Researcher: The target is the dihydrolipoyllysine-residue acetyltransferase component of the acetoin cleaving system from Pseudomonadota, possibly just one domain of it.

Target sequence: MSGITPIVMPKWGLSMSEGTVVAWLVDVGDEIEVGTPILDVETDKIANAVEAPDPGVLRRKVASDGELLPVKALLGVMGGSDVSDADIDATSRPT

Starting minibinder: SPAARRRRANLEKIMEGDLEEWLEKNGPSEESLRRFREEMKEFVVDQGMGVSDKVVDEVFVRVSRRALARYRRRQ

Predicted structure:
């Protein structure tokens, strides 16, 4: 999708299947550069920050602090400020 | 670069956790450690972590010293 970057739970180990969202490090509306830490995730083995894969604005927080989620679960949505709320919301819908 | 240093640091954290678990399951033989390194190289490619095989090997040298020392103390 043009200008939209979904943020998903990473796989941080050979046997990792899930992780806990510890805390968001940025807020909706923040302009974010590639590589900026945007939320902390903890597994049974490590804690580390998820980094922004593309530049843009954090448009939605989908995961909540404290939530245990599987690898690839949608955590949030980044996109350009010019992307409509409707397009952002379509990406944010739970499945 | 700063991005490269951060990717290396992330790999180090991941590898340390994985190697600790690997040693308990598979032991510390040369063959076991060779298999672990190959698994990590495949993993970094599969996850698109942006690190080379050379970086994996370098991180492994550092991580394995710590992990093997801890493993041997528990034996």
């Amino acid at each position: 999708m043009s200008g939209i970057t979904p943020i998903v739970m990473p796989k941080w180990g050979l046997s990792m299947s899930e992780g806990t969202v510890v805390a968001w490090l940025v807020d909706v509306g923040d302009e974010i550069e590639v590589g900026t830490p945007i939320l902390d995730v903890e597994t049974d083995k490590i804690a580390n920050a998820v980094e922004a894969p593309d530049p843009g604005v954090l448009r939605r927080k989908v995961a909540s602090d404290g939530e245990l989620l599987p690898v690839k679960a949608l955590l949030g949505v980044m996109g350009g400020s010019d992307v409509s709320d409707a397009d952002i919301d379509a990406t944010s819908r739970p499945t | 670069s700063p991005a490269a240093r951060r990717r290396r640091a992330n790999l180090e954290k991941i590898m340390e956790g994985d190697l600790e678990e690997w040693l308990e399951k598979n032991g510390p033989s040369e063959e076991s450690l060779r298999r672990f390194r190959e698994e990590m190289k495949e993993f970094v490619v599969d996850q698109g972590m942006g690190v080379s095989d050379k970086v994996v090997d370098e991180v492994f040298v550092r991580v394995s010293r710590r992990a093997l020392a801890r493993y041997r103390r528990r034996q």

All structures and binding effects here are computed, and only experiments could confirm them.

The first trial puts glutamate in place of the binder's Asp18. What happens?

Modeller: It is predicted to destabilize the complex severely. From the first helix, Asp18 rests against the target's Gly13 and Leu14 and hydrogen bonds to the Leu14 backbone. With glutamate, no reliable binding pose emerges. The charge is the same, so the extra methylene probably spoils a close fit against this loop. The starting design remains the parent sequence.

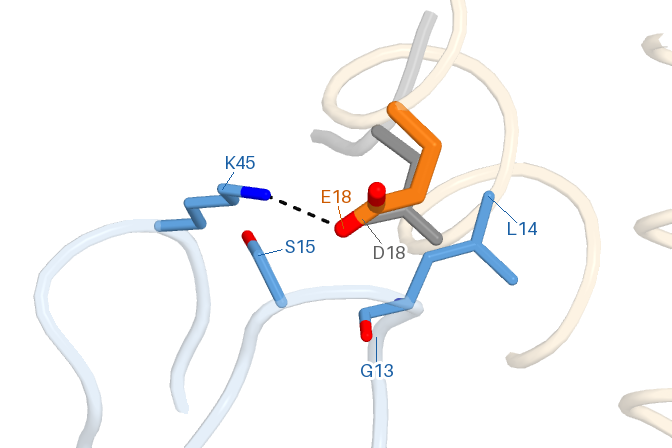
Glutamate in place of Asp18 near target Gly13, Leu14, Ser15 and Lys45, with the old side chain gray, the new one orange and target residues blue. Here and below, any dashes link polar atoms that lie close in one sampled model; some don't hold up in repeat predictions, and the text doesn't count them.

Researcher: What about alanine in place of Gly17, together with glutamate in place of Gly48?

Modeller: The pair scores above the parent sequence, and both substitutions are carried forward. Gly17, in the first helix, grazes the target's Lys45, and alanine brushes Ile46 as well. Binder position 48 lies in a loop and has no lasting target contact either way. Alanine may steady the helix, but neither substitution can be credited alone.

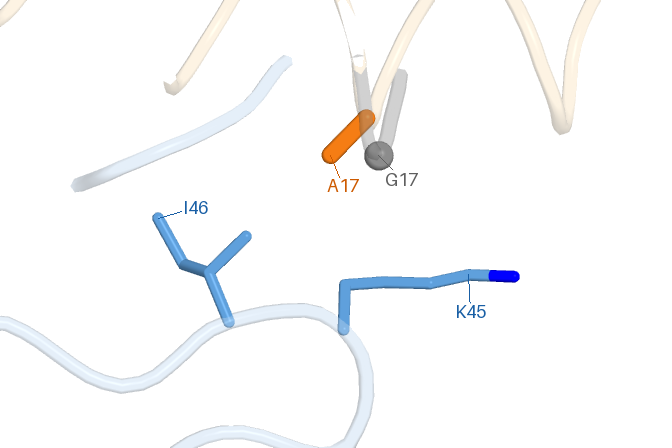
Alanine in place of Gly17, beside target Lys45 and Ile46.

Researcher: And tryptophan in place of Ile14, on that same helix?

Modeller: That is expected to hurt, so isoleucine stays. Ile14 lies against the target's Trp12, and the larger ring also reaches Ile46. The binder's Ala17 now settles against target Lys45, but its Trp22 loses touch with target Leu14. The added bulk may shift the helix at the expense of that hydrophobic contact.

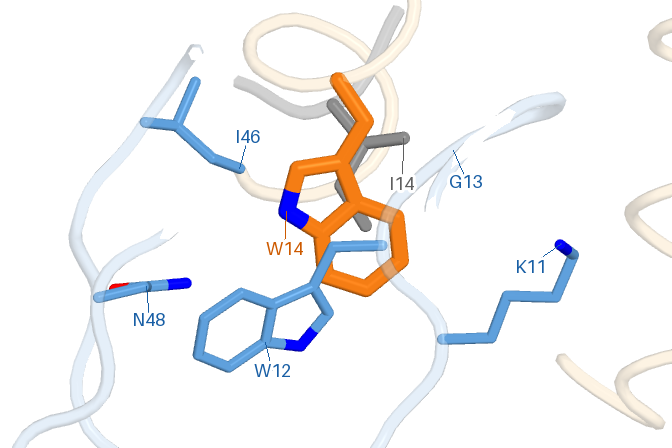
Tryptophan in place of Ile14, with target Lys11, Trp12, Gly13, Ile46 and Asn48.

Researcher: How does tyrosine fare in place of Glu21?

Modeller: It scores far below the parent sequence and is dropped. Glu21, further along the first helix, leans on the target's Lys45 and forms a salt bridge with it. Tyrosine leaves the binder without a dependable pose. Losing the negative charge is a plausible cause, though the ring's size could contribute.

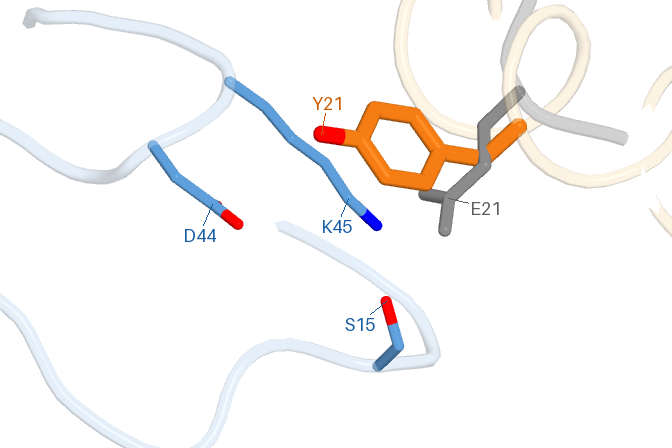
Tyrosine in place of Glu21, near target Ser15, Asp44 and Lys45.

Researcher: Suppose tyrosine goes in place of Lys13 instead?

Modeller: The result is inferior by the score, and lysine is retained. Lys13, in the first helix, hydrogen bonds to the target's Asn48 and to the backbone of its Ala47. Tyrosine keeps the backbone bond and lies against Ile46, but gives up Asn48. A rigid ring may fit beside this strand less easily than a flexible chain.

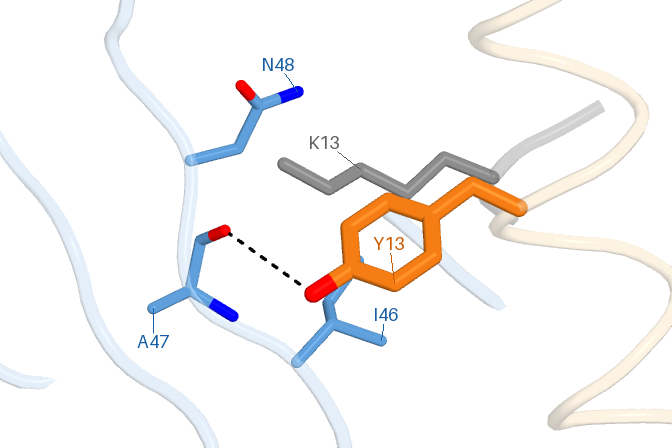
Tyrosine in place of Lys13, alongside target Ile46, Ala47 and Asn48.

Researcher: What does arginine do in place of Glu58?

Modeller: It is predicted to be tolerated, with no clear gain, so the parent sequence stands. This position is on the third helix, where neither side chain makes steady contact with the target. That probably explains why even a charge reversal matters so little.

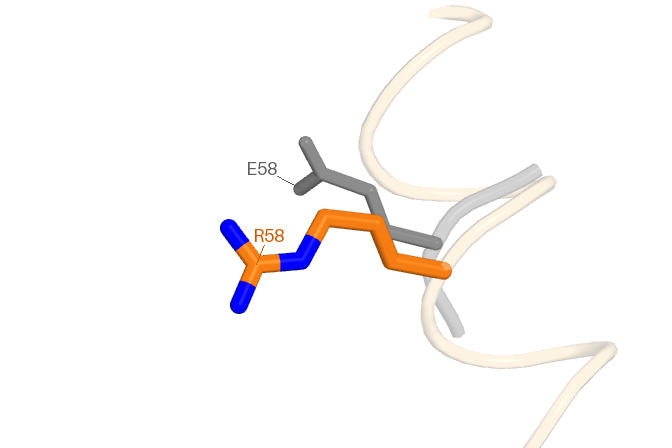
Arginine in place of Glu58, with no target residue close enough to draw.

Researcher: Next comes glutamate in place of both Phe36 and Gln47, on the second helix.

Modeller: Together they are predicted to be highly damaging, and neither is kept. In the parent sequence, Phe36 presses on the target's Leu14 and Gln47 on its Lys11. The variant cannot be placed on the target with confidence. A charge beside a hydrophobic leucine could be costly, but this trial cannot separate the two effects.

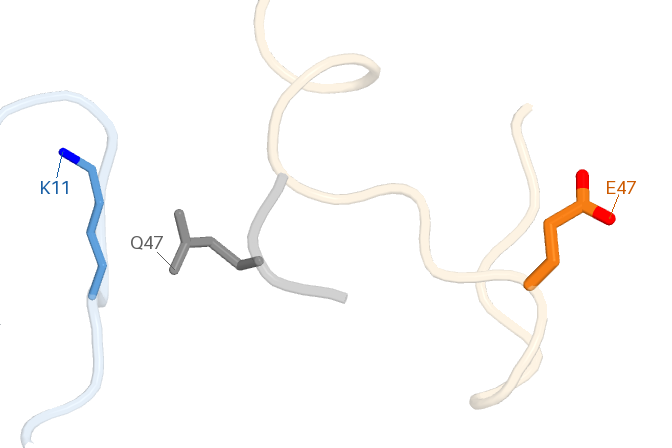
Glutamate in place of Gln47, overlaid on the parent's pose near target Lys11.

Researcher: And leucine in place of Phe43, also on the second helix?

Modeller: Leucine is predicted to stabilize the complex and joins the parent sequence. Phe43 spans the target's Lys11, Trp12, Gly13 and Leu14, and leucine keeps all but Trp12. Elsewhere, the binder's Gln47 and Arg6 gain hydrogen bonds to the backbones of target Lys11 and Gly35, respectively, and its Ala17 meets target Lys45. The smaller hydrophobic side chain may let both helices seat more snugly.

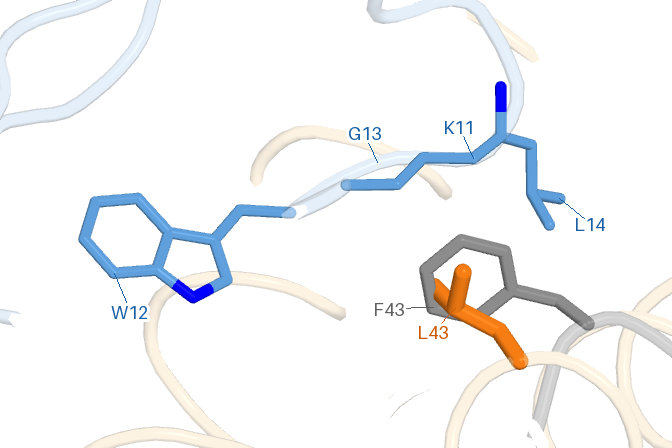
Leucine in place of Phe43, with target Lys11, Trp12, Gly13 and Leu14.

Researcher: What follows from arginine in place of Ile14?

Modeller: It scores below the parent sequence and is discarded. Arginine touches the target's Trp12 and Ile46, just as isoleucine now does. However, the binder's Ala17 leaves target Lys45, and its Gln47 loses both packing and hydrogen bonding with target Lys11. As with tryptophan, a larger residue here seems to disturb contacts elsewhere.

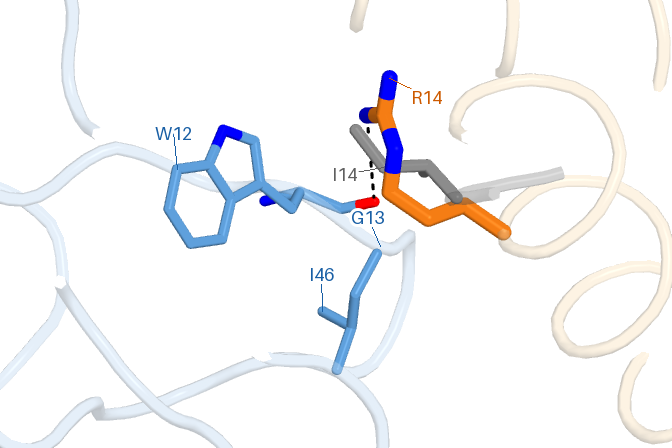
Arginine in place of Ile14, near target Trp12, Gly13 and Ile46.

Researcher: How about aspartate in place of Glu21?

Modeller: The two are about level by the score, so glutamate stays. In this parent sequence, Glu21 hydrogen bonds to the target's Ser15 and pairs with its Lys45. The shorter aspartate loses the serine but holds the salt bridge, which suggests that charge matters more here than reach.

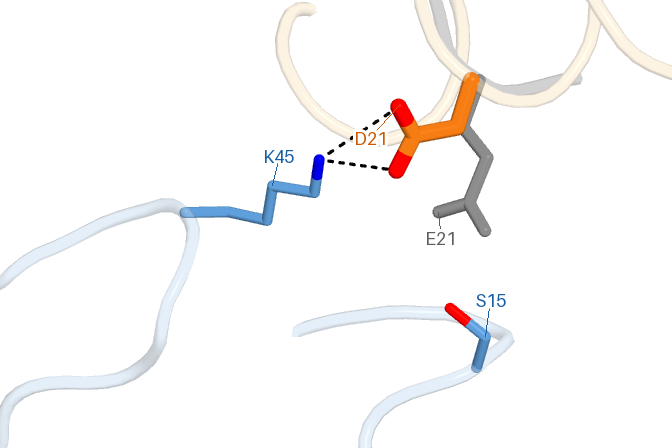
Aspartate in place of Glu21, beside target Ser15 and Lys45.

Researcher: Then there is methionine in place of Lys13, with phenylalanine in place of Glu21.

Modeller: This combination is predicted to destabilize the complex and is set aside. Like lysine, methionine lies against the target's Ile46, but it lacks the hydrogen bond to the Ala47 backbone. Phenylalanine touches target Lys45, giving up the salt bridge and the Ser15 bond. The binder's Arg6 also releases target Gly35. The missing acid is a reasonable suspect, although neither substitution is isolated.

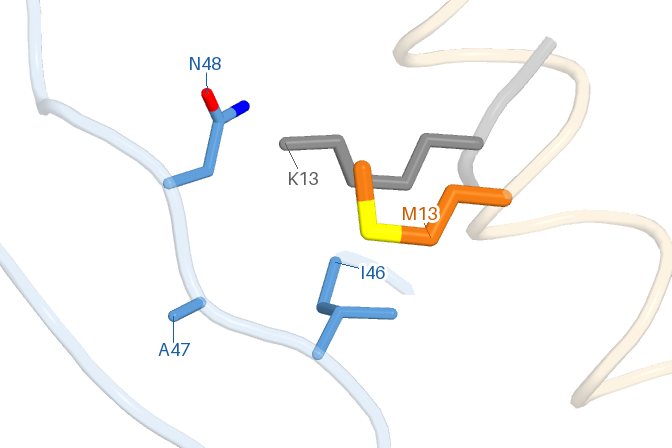
Methionine in place of Lys13, with target Ile46, Ala47 and Asn48.

Researcher: What of leucine in place of Lys13, on its own?

Modeller: It is predicted to be tolerated, leaving the parent sequence unchanged. Leucine preserves the contact with the target's Ile46 and forfeits the bond to its Ala47 backbone. That bond therefore looks dispensable when a nonaromatic side chain still covers the isoleucine.

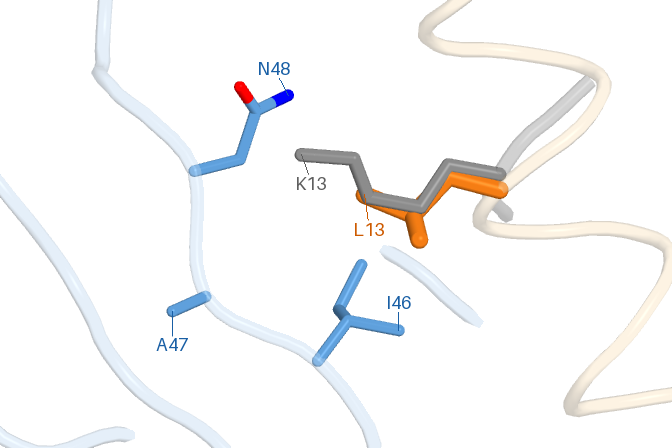
Leucine in place of Lys13, next to target Ile46, Ala47 and Asn48.

Researcher: What happens with tyrosine in place of Arg6 and methionine in place of Glu39?

Modeller: They are expected to hurt a great deal, and both are dropped. Arg6, early in the first helix, forms a salt bridge with the target's Glu51 and a hydrogen bond to its Gly35 backbone. Tyrosine loses both, though it still touches Glu51 and bonds to target Asn48 and the Ala49 backbone. On the second helix, methionine meets target Leu14 as Glu39 does, while the binder's Glu21 adds packing against target Lys45. The lost salt bridge may outweigh these gains, but methionine could share the blame.

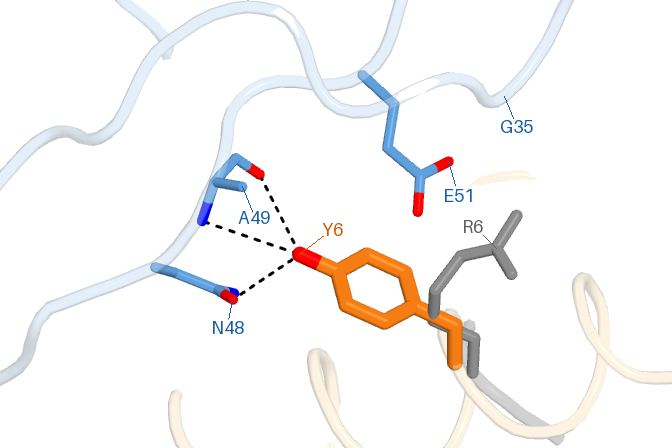
Tyrosine in place of Arg6, with target Gly35, Asn48, Ala49 and Glu51.

Researcher: And histidine in place of Arg6, alongside tryptophan in place of Lys13?

Modeller: That variant is far inferior by the score and goes no further. Histidine touches and hydrogen bonds to the target's Glu51, without arginine's salt bridge or Gly35 bond. Tryptophan spreads across target Trp12, Ile46 and Asn48 but loses the Ala47 backbone bond. The binder's Asp46 gains a salt bridge to target Lys72, while its Ala17 and Glu21 part from target Lys45 and Ser15, respectively. Lost charge, added bulk or both could be responsible.

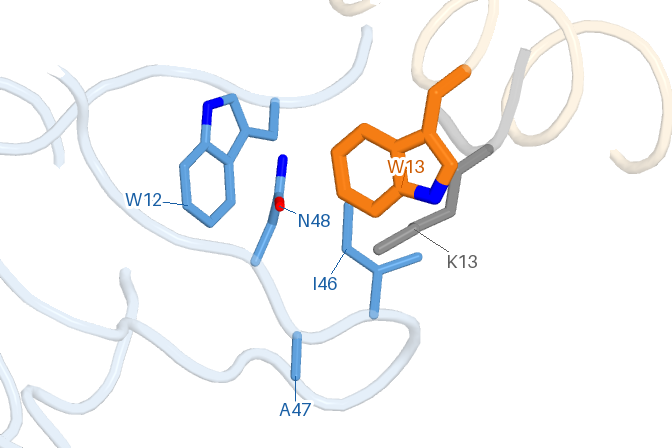
Tryptophan in place of Lys13, near target Trp12, Ile46, Ala47 and Asn48.

Researcher: What does alanine do in place of Leu43?

Modeller: It is predicted to be damaging, so leucine remains. Leucine covers the target's Lys11, Gly13 and Leu14, whereas alanine only skims Leu14. The binder's Gln47 picks up contact with target Trp12 and a bond to the Gly13 backbone, but its Arg6 loses target Gly35. Alanine is probably too small to fill this space.

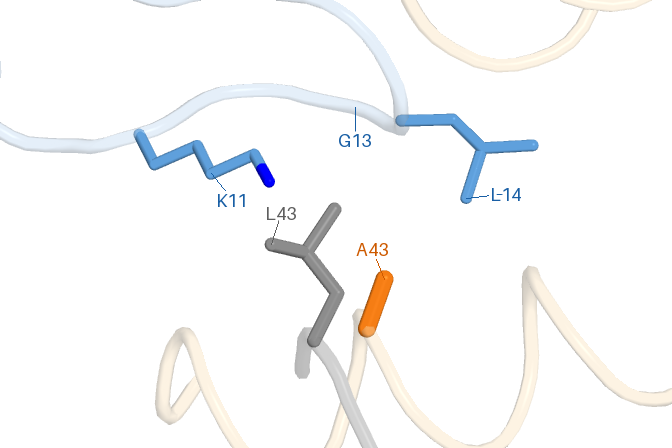
Alanine in place of Leu43, with target Lys11, Gly13 and Leu14.

Researcher: How does aspartate fare in place of Gln47?

Modeller: It scores below the parent sequence and is not adopted. Gln47 rests on the target's Pro10 and Lys11 and hydrogen bonds to the Lys11 backbone. Aspartate keeps the lysine contacts but misses the proline, and no salt bridge forms. The longer, neutral side chain seems better suited to this loop.

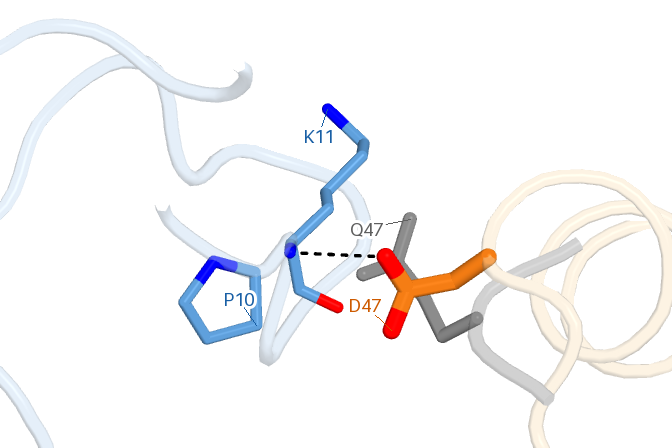
Aspartate in place of Gln47, beside target Pro10 and Lys11.

Researcher: What about phenylalanine in place of Arg6, with isoleucine in place of Asp18?

Modeller: The pair is predicted to destabilize the complex greatly and is rejected. No trustworthy pose remains. Neither hydrophobic side chain can reproduce Arg6's salt bridge to target Glu51 or Asp18's hydrogen bond to the backbone of target Leu14. Either loss might be enough.

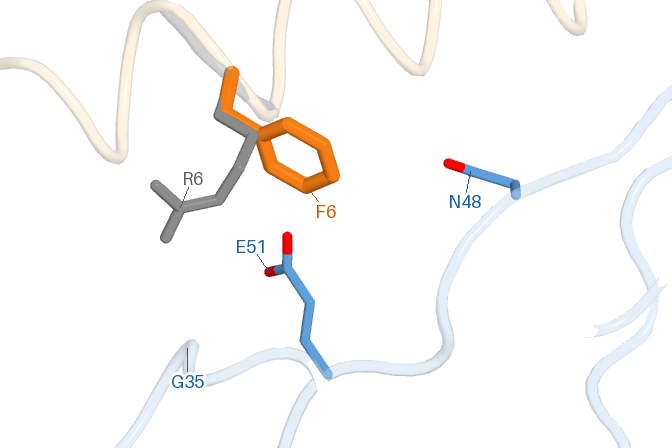
Phenylalanine in place of Arg6, overlaid on the parent's pose near target Gly35, Asn48 and Glu51.

Researcher: And leucine in place of Asn10, on the first helix?

Modeller: It is predicted to be strongly advantageous and is carried forward. Asn10 hydrogen bonds to the target's Asn48 in the starting design, but in the current parent sequence it only brushes Asn48 and Glu51. Leucine packs against target Trp12 and Asn48. The binder's Lys13 regains its bond to target Asn48 and its Asp18 gains a salt bridge to target Lys45, although its Arg6 loses target Gly35. Trading a loosely engaged amide for hydrophobic contact with the tryptophan probably drives the gain.

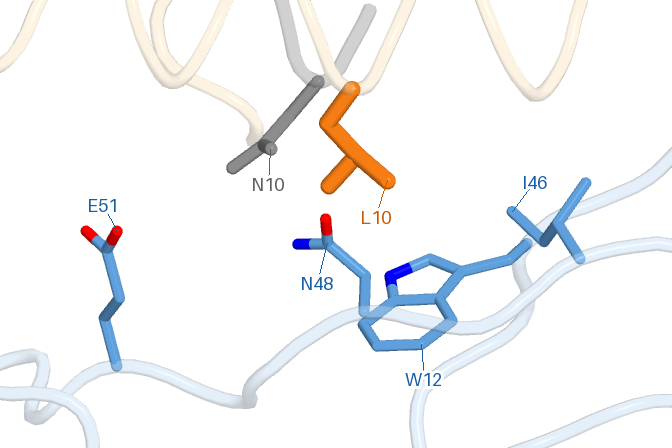
Leucine in place of Asn10, with target Trp12, Ile46, Asn48 and Glu51.

Researcher: Which design comes out best overall?

Modeller: The one carrying Leu10, Ala17, Leu43 and Glu48. It scores far above the starting design, and its interface is predicted with confidence.

Final sequence: SPAARRRRALLEKIMEADLEEWLEKNGPSEESLRRFREEMKELVVDQEMGVSDKVVDEVFVRVSRRALARYRRRQ

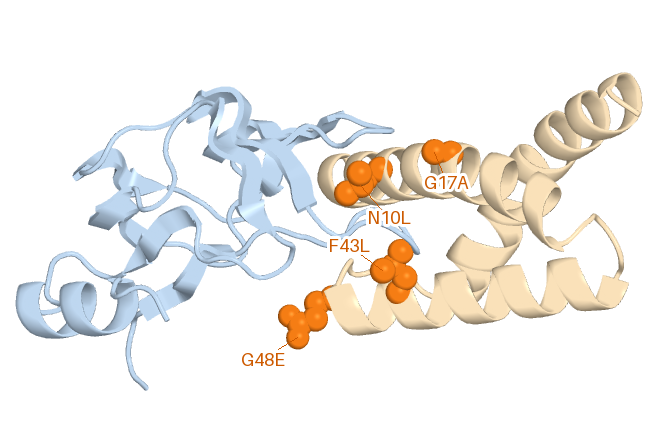
The whole final complex, with the target pale blue, the binder pale orange and side chains that differ from the start as orange spheres.

Researcher: So what does this target want from a binder?

Modeller: The predictions favor hydrophobic cover for the target's loop from Lys11 to Leu14. The binder's Leu10 and Ile14 meet target Trp12, while its Trp22, Phe36, Glu39, Met40 and Leu43 surround target Leu14. Medium-sized aliphatic side chains do best among those tried at binder positions 10, 14 and 43.

Around that patch, they favor well-placed polar groups. The binder's Asp18 bonds to the backbone of target Leu14 and pairs with target Lys45. Either acid at binder position 21 can pair with that lysine too, which the small Ala17 also touches. Gln47 suits the backbone of target Lys11, and binder position 13 accepts lysine or leucine against target Ile46. Arg6 complements target Glu51, though its importance is inferred only from paired substitutions.

The changes to avoid, by these predictions, are lengthening the binder's Asp18, removing the charge at its positions 6 or 21, putting aromatic rings at 13 or 14, putting arginine at 14, and shrinking Leu43 to alanine or Gln47 to aspartate.